# Designing a minibinder against a GAF domain-containing protein

The target is a GAF domain-containing protein from a bony vertebrate, possibly just one domain of it. The binder is a helical miniprotein of 85 residues.

Target sequence: MRYQMEKTLHKVLQRIALLIQADRCSYFVFRSRNGVPELSTVLFDVTHNSPFDKNLVNPNVEIVYPTDMGIVGYTVHSKKPQTVADVKKDSHFSDFVDKQTKYTTKCMLTAPVMNGKEPIGVIAALNKQGASEFSKSDVDVSVFNILHM

Starting design: MSEEEERERDERIFERMRRQAEAWRRFGEENGNEDLIYRARVIGNFINFGSSPNYPRETRRRIKRRLARFMRDARRAVEERRRRR

The target's site consists mostly of loops, around Pro59 to Gly70 and Asp90 to Asp95, bordered by strands bearing Arg33 and Glu38 and helical residues such as Phe96. The binder faces it with helix 2, the following loop and helix 3.

Every structure and binding effect here is computed, and none is measured. Each variant adds binder mutations to the reference, the best design so far, which stays in place unless a variant improves on it.

## V42L and F49Y

What happens when two side chains on helix 2 grow?

Result: The variant is predicted to bind more weakly. In the reference, Val42 grazes target Val64, while Phe49 packs against target Tyr65, Met69, Ser94 and Phe96. The added bulk or hydroxyl may fit poorly, but the variant has no reliable pose to show which mutation matters.

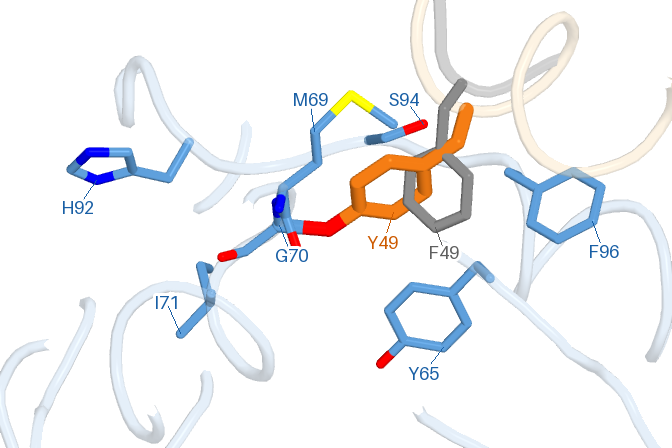
F49Y near target Tyr65, Met69 and Phe96, with the old side chain gray, the new one orange and target residues blue. Throughout, dashed lines are the polar contacts of just the one model drawn; some don't hold up in repeat predictions, and the text doesn't count them.

## Y55M

Can methionine stand in for the loop's tyrosine?

Result: This brings a predicted loss. Tyr55 rests on target Met69 and His92 and hydrogen-bonds to the His92 backbone. Methionine lacks both ring and hydroxyl, a plausible cause, although its own placement is uncertain.

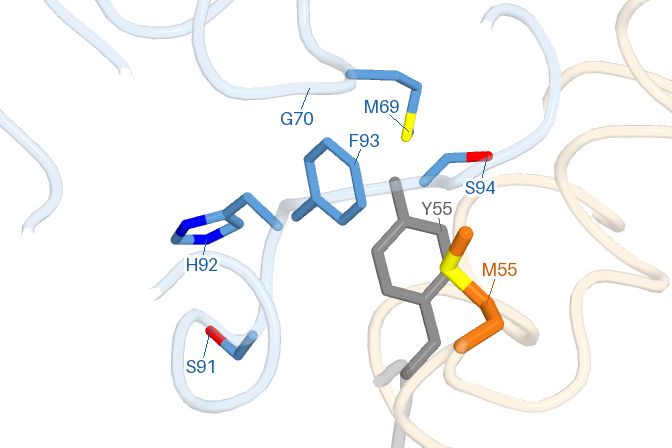
Y55M near target Met69 and His92.

## Y38H and R66L

How does the binder fare with histidine on helix 2 and leucine on helix 3?

Result: Weaker binding is predicted. Tyr38 lies against target Arg33, Glu38 and Val64, hydrogen-bonding to Glu38, and Arg66 forms a salt bridge with target Asp68. Leucine cannot pair with that charge, but no dependable pose emerges, and the pair leaves either mutation suspect.

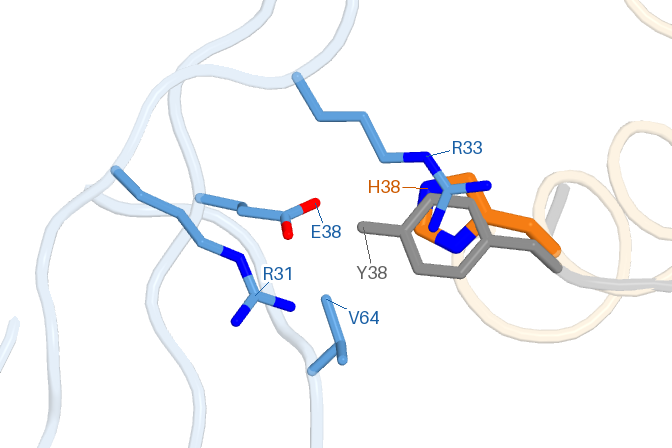
Y38H near target Arg33, Glu38 and Val64, with the variant laid onto the earlier design's pose.

## N48G

What does removing a side chain from helix 2 do?

Result: The predicted gain is large, and this variant becomes the reference. Asn48 packs against target Phe96, whereas Gly48 only brushes Phe96 and Ser94. Binder Arg41 gains a hydrogen bond to the target's Asn60 backbone, while Phe46 and Phe49 leave target Met69. Glycine usually costs helix stability, so the benefit may come from making room beside Phe96.

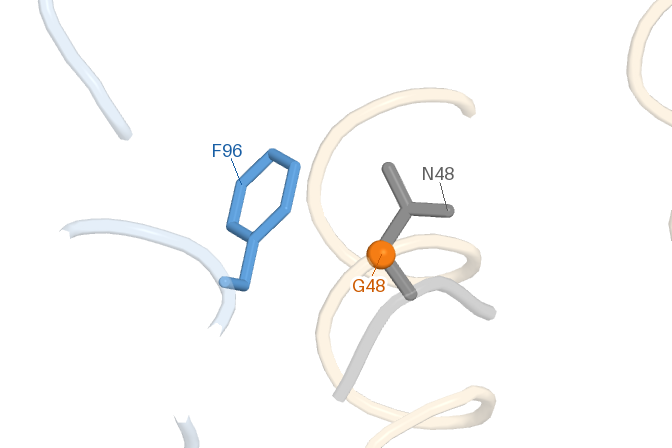
N48G beside target Phe96.

## F46Y and G48I

Does helix 2 accept an added hydroxyl and a branched side chain?

Result: The variant is predicted to bind far more weakly. The reference's Phe46 rests on target Tyr65 and Pro66. Isoleucine may crowd the space that Gly48 leaves beside target Phe96, but without a trustworthy pose, Tyr46 could equally be responsible.

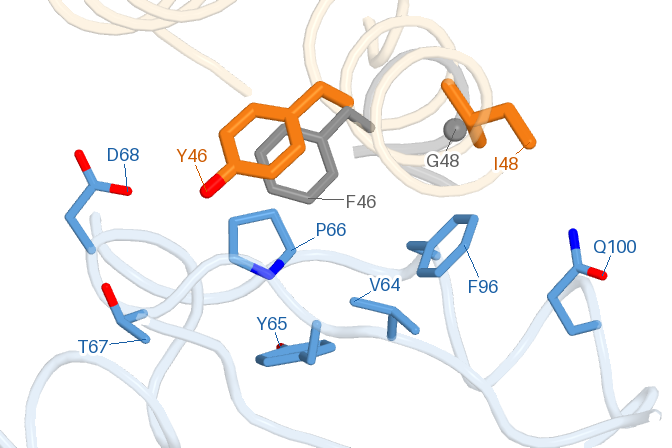
F46Y and G48I near target Tyr65, Pro66 and Phe96.

## R41K

Does it matter which positive residue occupies this helix 2 position?

Result: Lysine gives a predicted gain and is carried forward. Arg41 packs on target Asn60 and bonds to its backbone; Lys41 bonds to the Glu62 backbone instead. Binder Phe46 and Phe49 regain target Met69, and Phe49 adds a backbone hydrogen bond with target Ser94. The slimmer side chain may let the helix settle better.

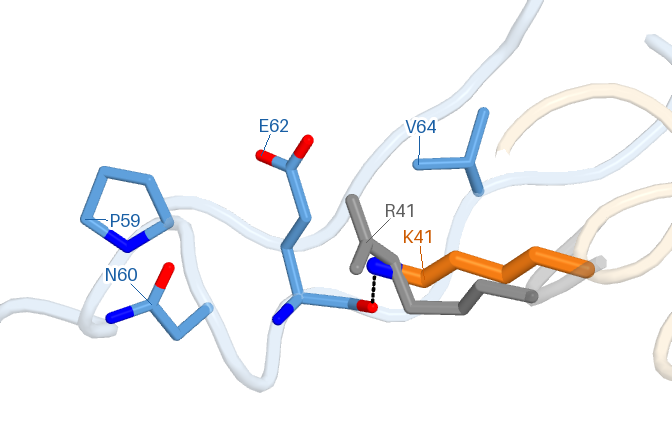
R41K near target Asn60 and Glu62.

## Y55L

How does leucine serve in the binder's loop?

Result: A large loss is predicted. In this reference, Tyr55 hydrogen-bonds to the backbones of target Gly70 and His92 and packs against Ser91 and His92. Leu55 merely skims target Met69 and Ser91, suggesting that hydrophobicity cannot replace tyrosine's reach and hydrogen bonding.

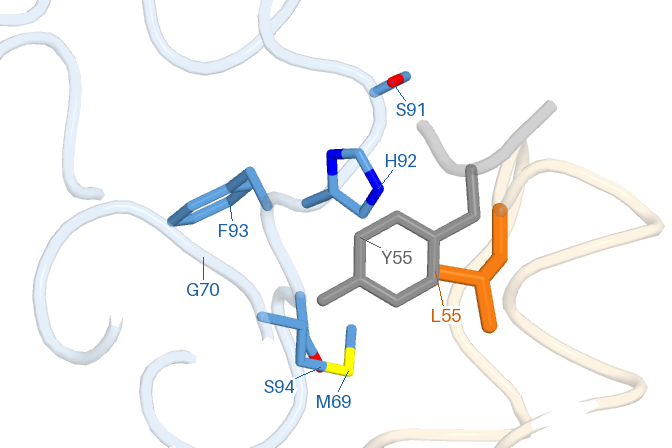
Y55L near target Gly70, Ser91 and His92.

## K41I and Y55W

What about isoleucine on helix 2 with tryptophan in the loop?

Result: Predicted binding is much weaker. Isoleucine cannot make Lys41's hydrogen bond to target Glu62, and tryptophan places its donor differently from the Tyr55 hydroxyl. Either could matter; the variant's pose is too uncertain to say.

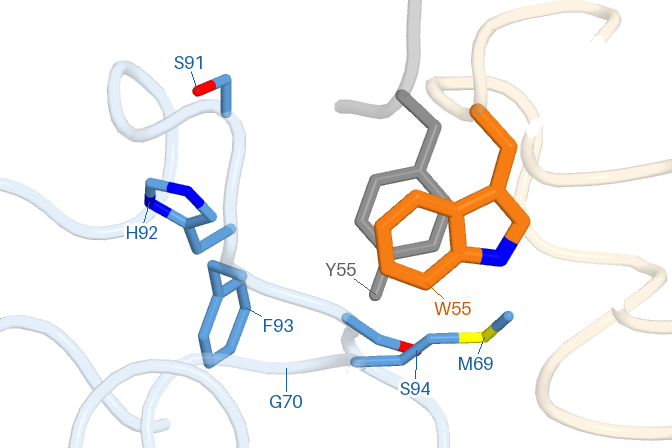
Y55W near target Gly70, Ser91 and His92.

## N45D

Can an acid replace an amide of similar shape on helix 2?

Result: The exchange causes a large predicted loss. Like Asn45, Asp45 bonds to the target's Val64 backbone and packs against Phe96. However, the pose shifts, binder Val42 leaves target Val64, and Phe46 and Phe49 leave target Met69. A negative charge is probably costly to bury here.

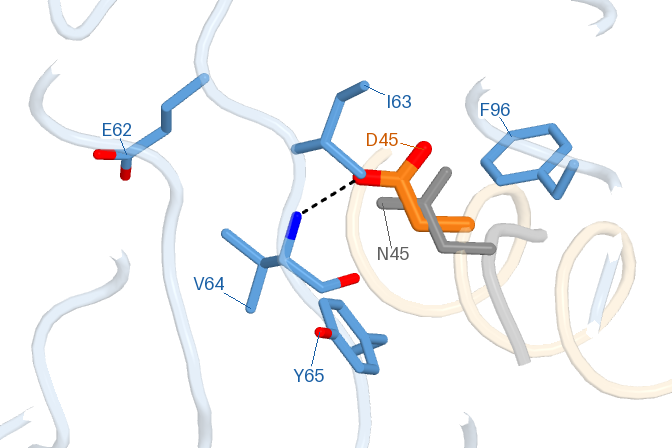
N45D near target Val64 and Phe96.

## Y55H

Will a smaller, polar ring do in the loop?

Result: The variant is predicted to bind more weakly. His55 only grazes target Ser91 and His92, without tyrosine's bonds to the Gly70 and His92 backbones, and binder Phe49 loses target Ser94. Histidine seems too short to bridge these loops.

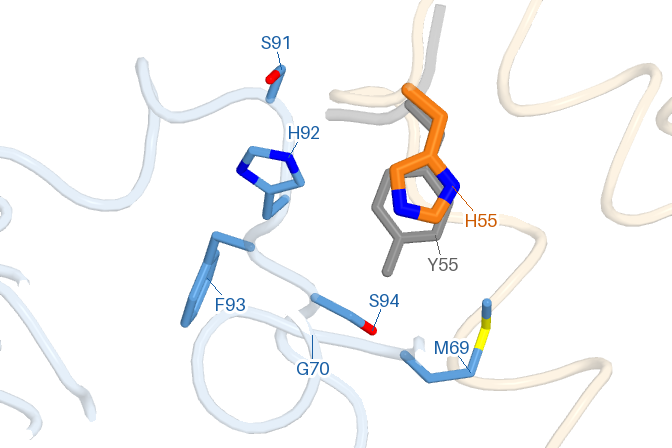
Y55H near target Gly70, Ser91 and His92.

## N54S and I63L

What follows from serine in the loop and leucine on helix 3?

Result: Together they produce a large predicted loss. Asn54 hydrogen-bonds to the backbones of target Val87 and Asp90, whereas the shorter Ser54 just brushes Phe93. Leu63 keeps isoleucine's contact with target Met69, making N54S the likelier cause, though it is not tested alone.

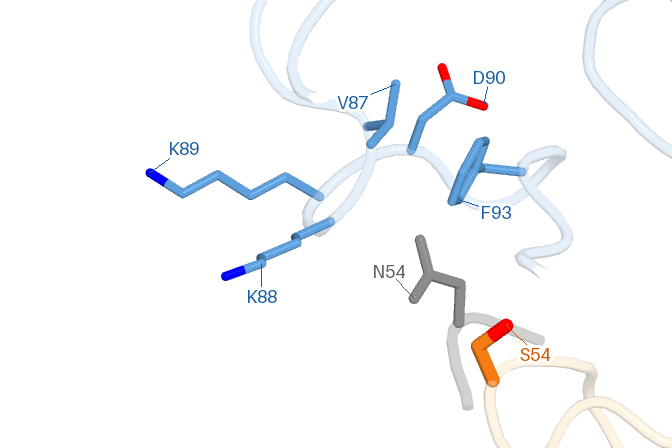
N54S near target Val87, Asp90 and Phe93.

## K41E and F46L

How does helix 2 respond to a reversed charge and a smaller hydrophobic residue?

Result: The prediction is weaker binding. Glu41 loses lysine's backbone bond to target Glu62 and may be repelled by that acid. Leu46 retains the packing on target Pro66 and Met69, which points toward K41E without isolating it.

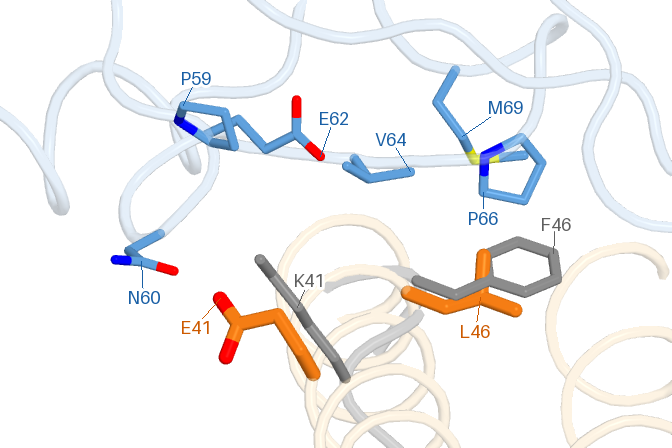
F46L and K41E near target Glu62, Pro66 and Met69.

## A77V

Does a larger residue late in helix 3 make a difference?

Result: Predicted binding is essentially unchanged, so the reference stays. Neither Ala77 nor Val77 makes lasting contact with the target.

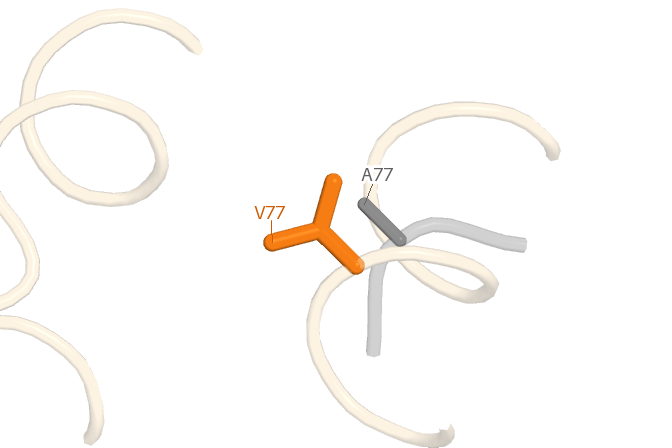
A77V, with no target residue close enough to draw.

## R18Q and Y38H

What does Y38H do alongside a mutation on helix 1?

Result: The variant is predicted to bind more tightly, and both mutations are kept. His38 preserves tyrosine's hydrogen bond to target Glu38 and packing on Arg33 and Val64, and also packs against Glu38. Binder Asp35 gains a salt bridge with target Arg33. The smaller ring may allow a closer fit, but R18Q, though out of contact, could contribute.

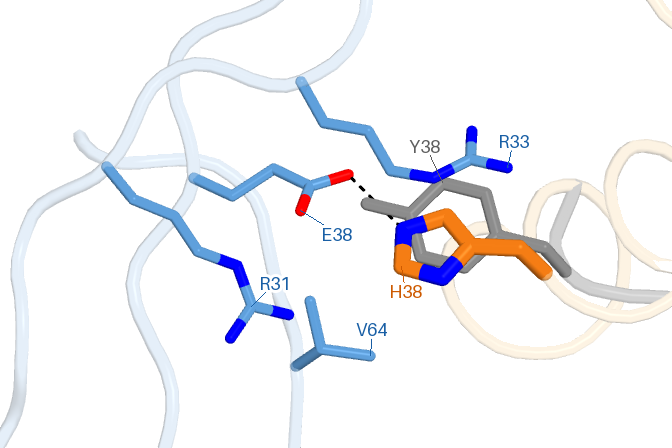
Y38H near target Arg33, Glu38 and Val64.

## R66L

What does this helix 3 mutation do by itself?

Result: Alone, it gives a large predicted loss. Arg66's salt bridge with target Asp68 disappears, and Leu66 finds no stable partner. The charge pair appears important, and its removal may also explain the earlier loss with Y38H and R66L.

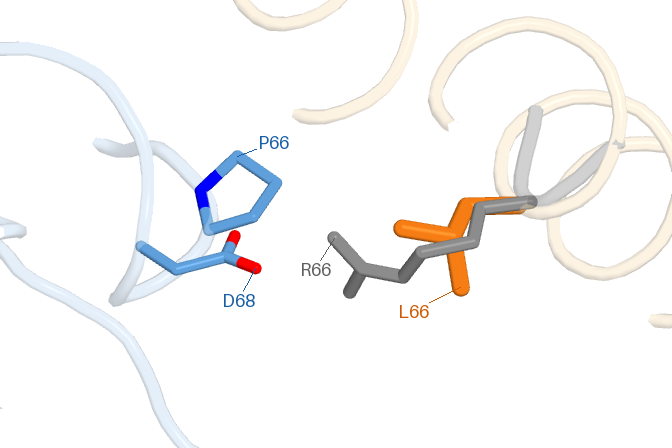
R66L near target Pro66 and Asp68.

## F46A and S51K

How do alanine and an added lysine affect helix 2?

Result: A predicted gain makes this the new reference. Ala46 still packs against target Pro66 and Met69, so the ring seems dispensable. Binder Phe49 reaches target Gly70 and Arg62 bonds to the target's Asp68 backbone, while Tyr55 loses its His92 bond. Position 51 makes no persistent contact with either side chain, yet neither mutation can take sole credit.

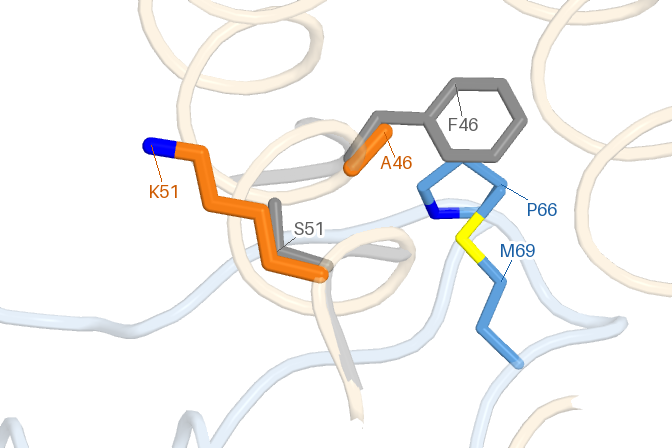
F46A and S51K, with target Pro66 and Met69.

## S52K

Is there room for lysine at the start of the loop?

Result: The variant is predicted to bind far more weakly. Lys52 keeps serine's bond to the target's Phe93 backbone and adds one to the Asp90 backbone. Binder Asn54, however, loses its bonds to target Val87 and Asp90 and its packing on Phe93. Lysine apparently displaces a more valuable neighbor.

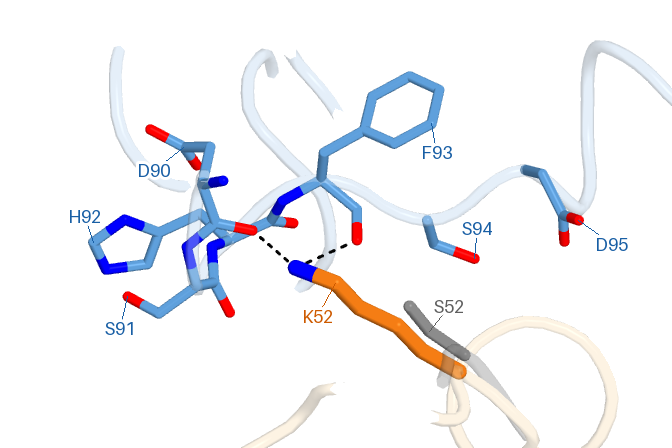
S52K near target Asp90, Phe93 and Ser94.

## N33S and T59K

What comes of serine before helix 2 and lysine on helix 3?

Result: There is no clear predicted change, and neither is kept. Position 33 stays out of contact, and Lys59, unlike threonine, lightly touches target Asp68, Ser91 and His92. Binder Tyr55 recovers its bond to target His92, but Phe49 and Arg62 lose hydrogen bonds, perhaps offsetting it.

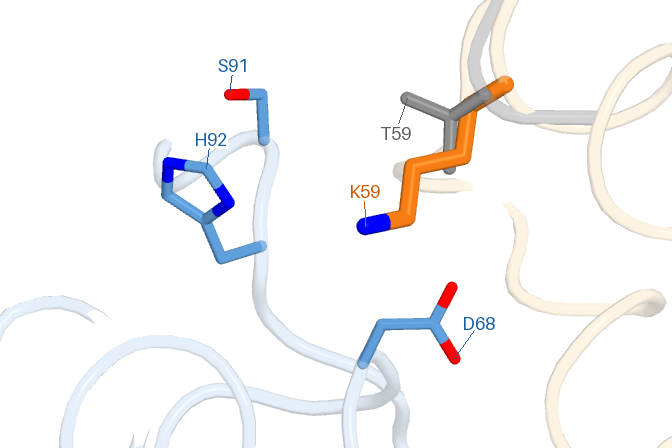
T59K near target Asp68, Ser91 and His92.

## R61K and D73A

Do these two mutations on helix 3 matter?

Result: Predicted binding stays about level, and the reference stands. Neither position engages the target steadily, before or after.

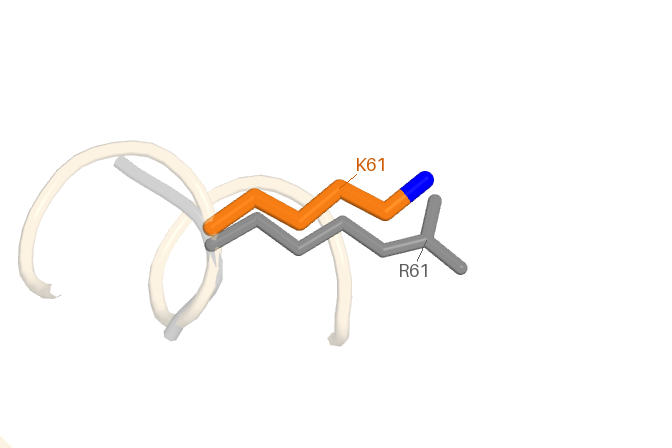
R61K, with no target residue close enough to draw.

## What this target wants from a binder

The best design carries R18Q, Y38H, R41K, F46A, N48G and S51K. It is predicted to bind far more tightly than the starting design, with a confidently modelled interface.

Final design: MSEEEERERDERIFERMQRQAEAWRRFGEENGNEDLIHRAKVIGNAIGFGKSPNYPRETRRRIKRRLARFMRDARRAVEERRRRR

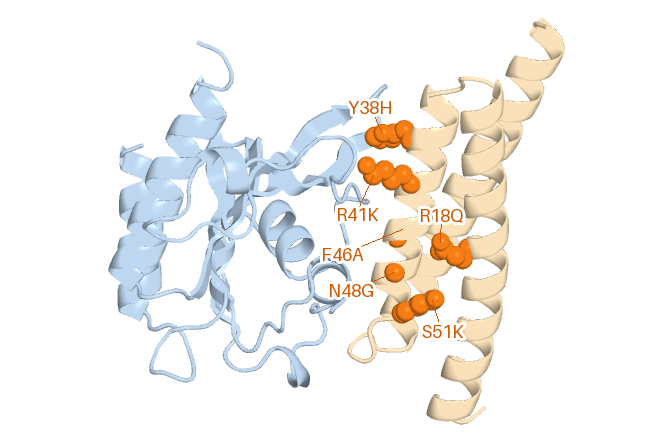
The final complex, with the target pale blue, the binder pale orange and side chains that differ from the start as orange spheres.

On helix 2, the predictions favor Phe49 nestled among target Tyr65, Met69 and Phe96, neutral Asn45 bonding to the target's Val64 backbone, and glycine at position 48. Lys41 suits the backbone of the target's Pro59 to Glu62 loop. His38, beside target Arg33 and Glu38, and Ala46, on target Pro66 and Met69, also fit, though each arrives with a second mutation.

In the binder's loop, the predictions favor small Ser52, Asn54 and Tyr55, all hydrogen-bonding to target backbone. On helix 3, Arg62 and Arg66 pair with target Asp68, and Ile63 rests on target Met69.

The predictions argue against acid at binder position 45, lysine at 52, replacing Tyr55 and removing Arg66's charge. Less certainly, they discourage bulk at 48, acid at 41 and shortening Asn54. A new contact is worth judging by what it does to those already in place.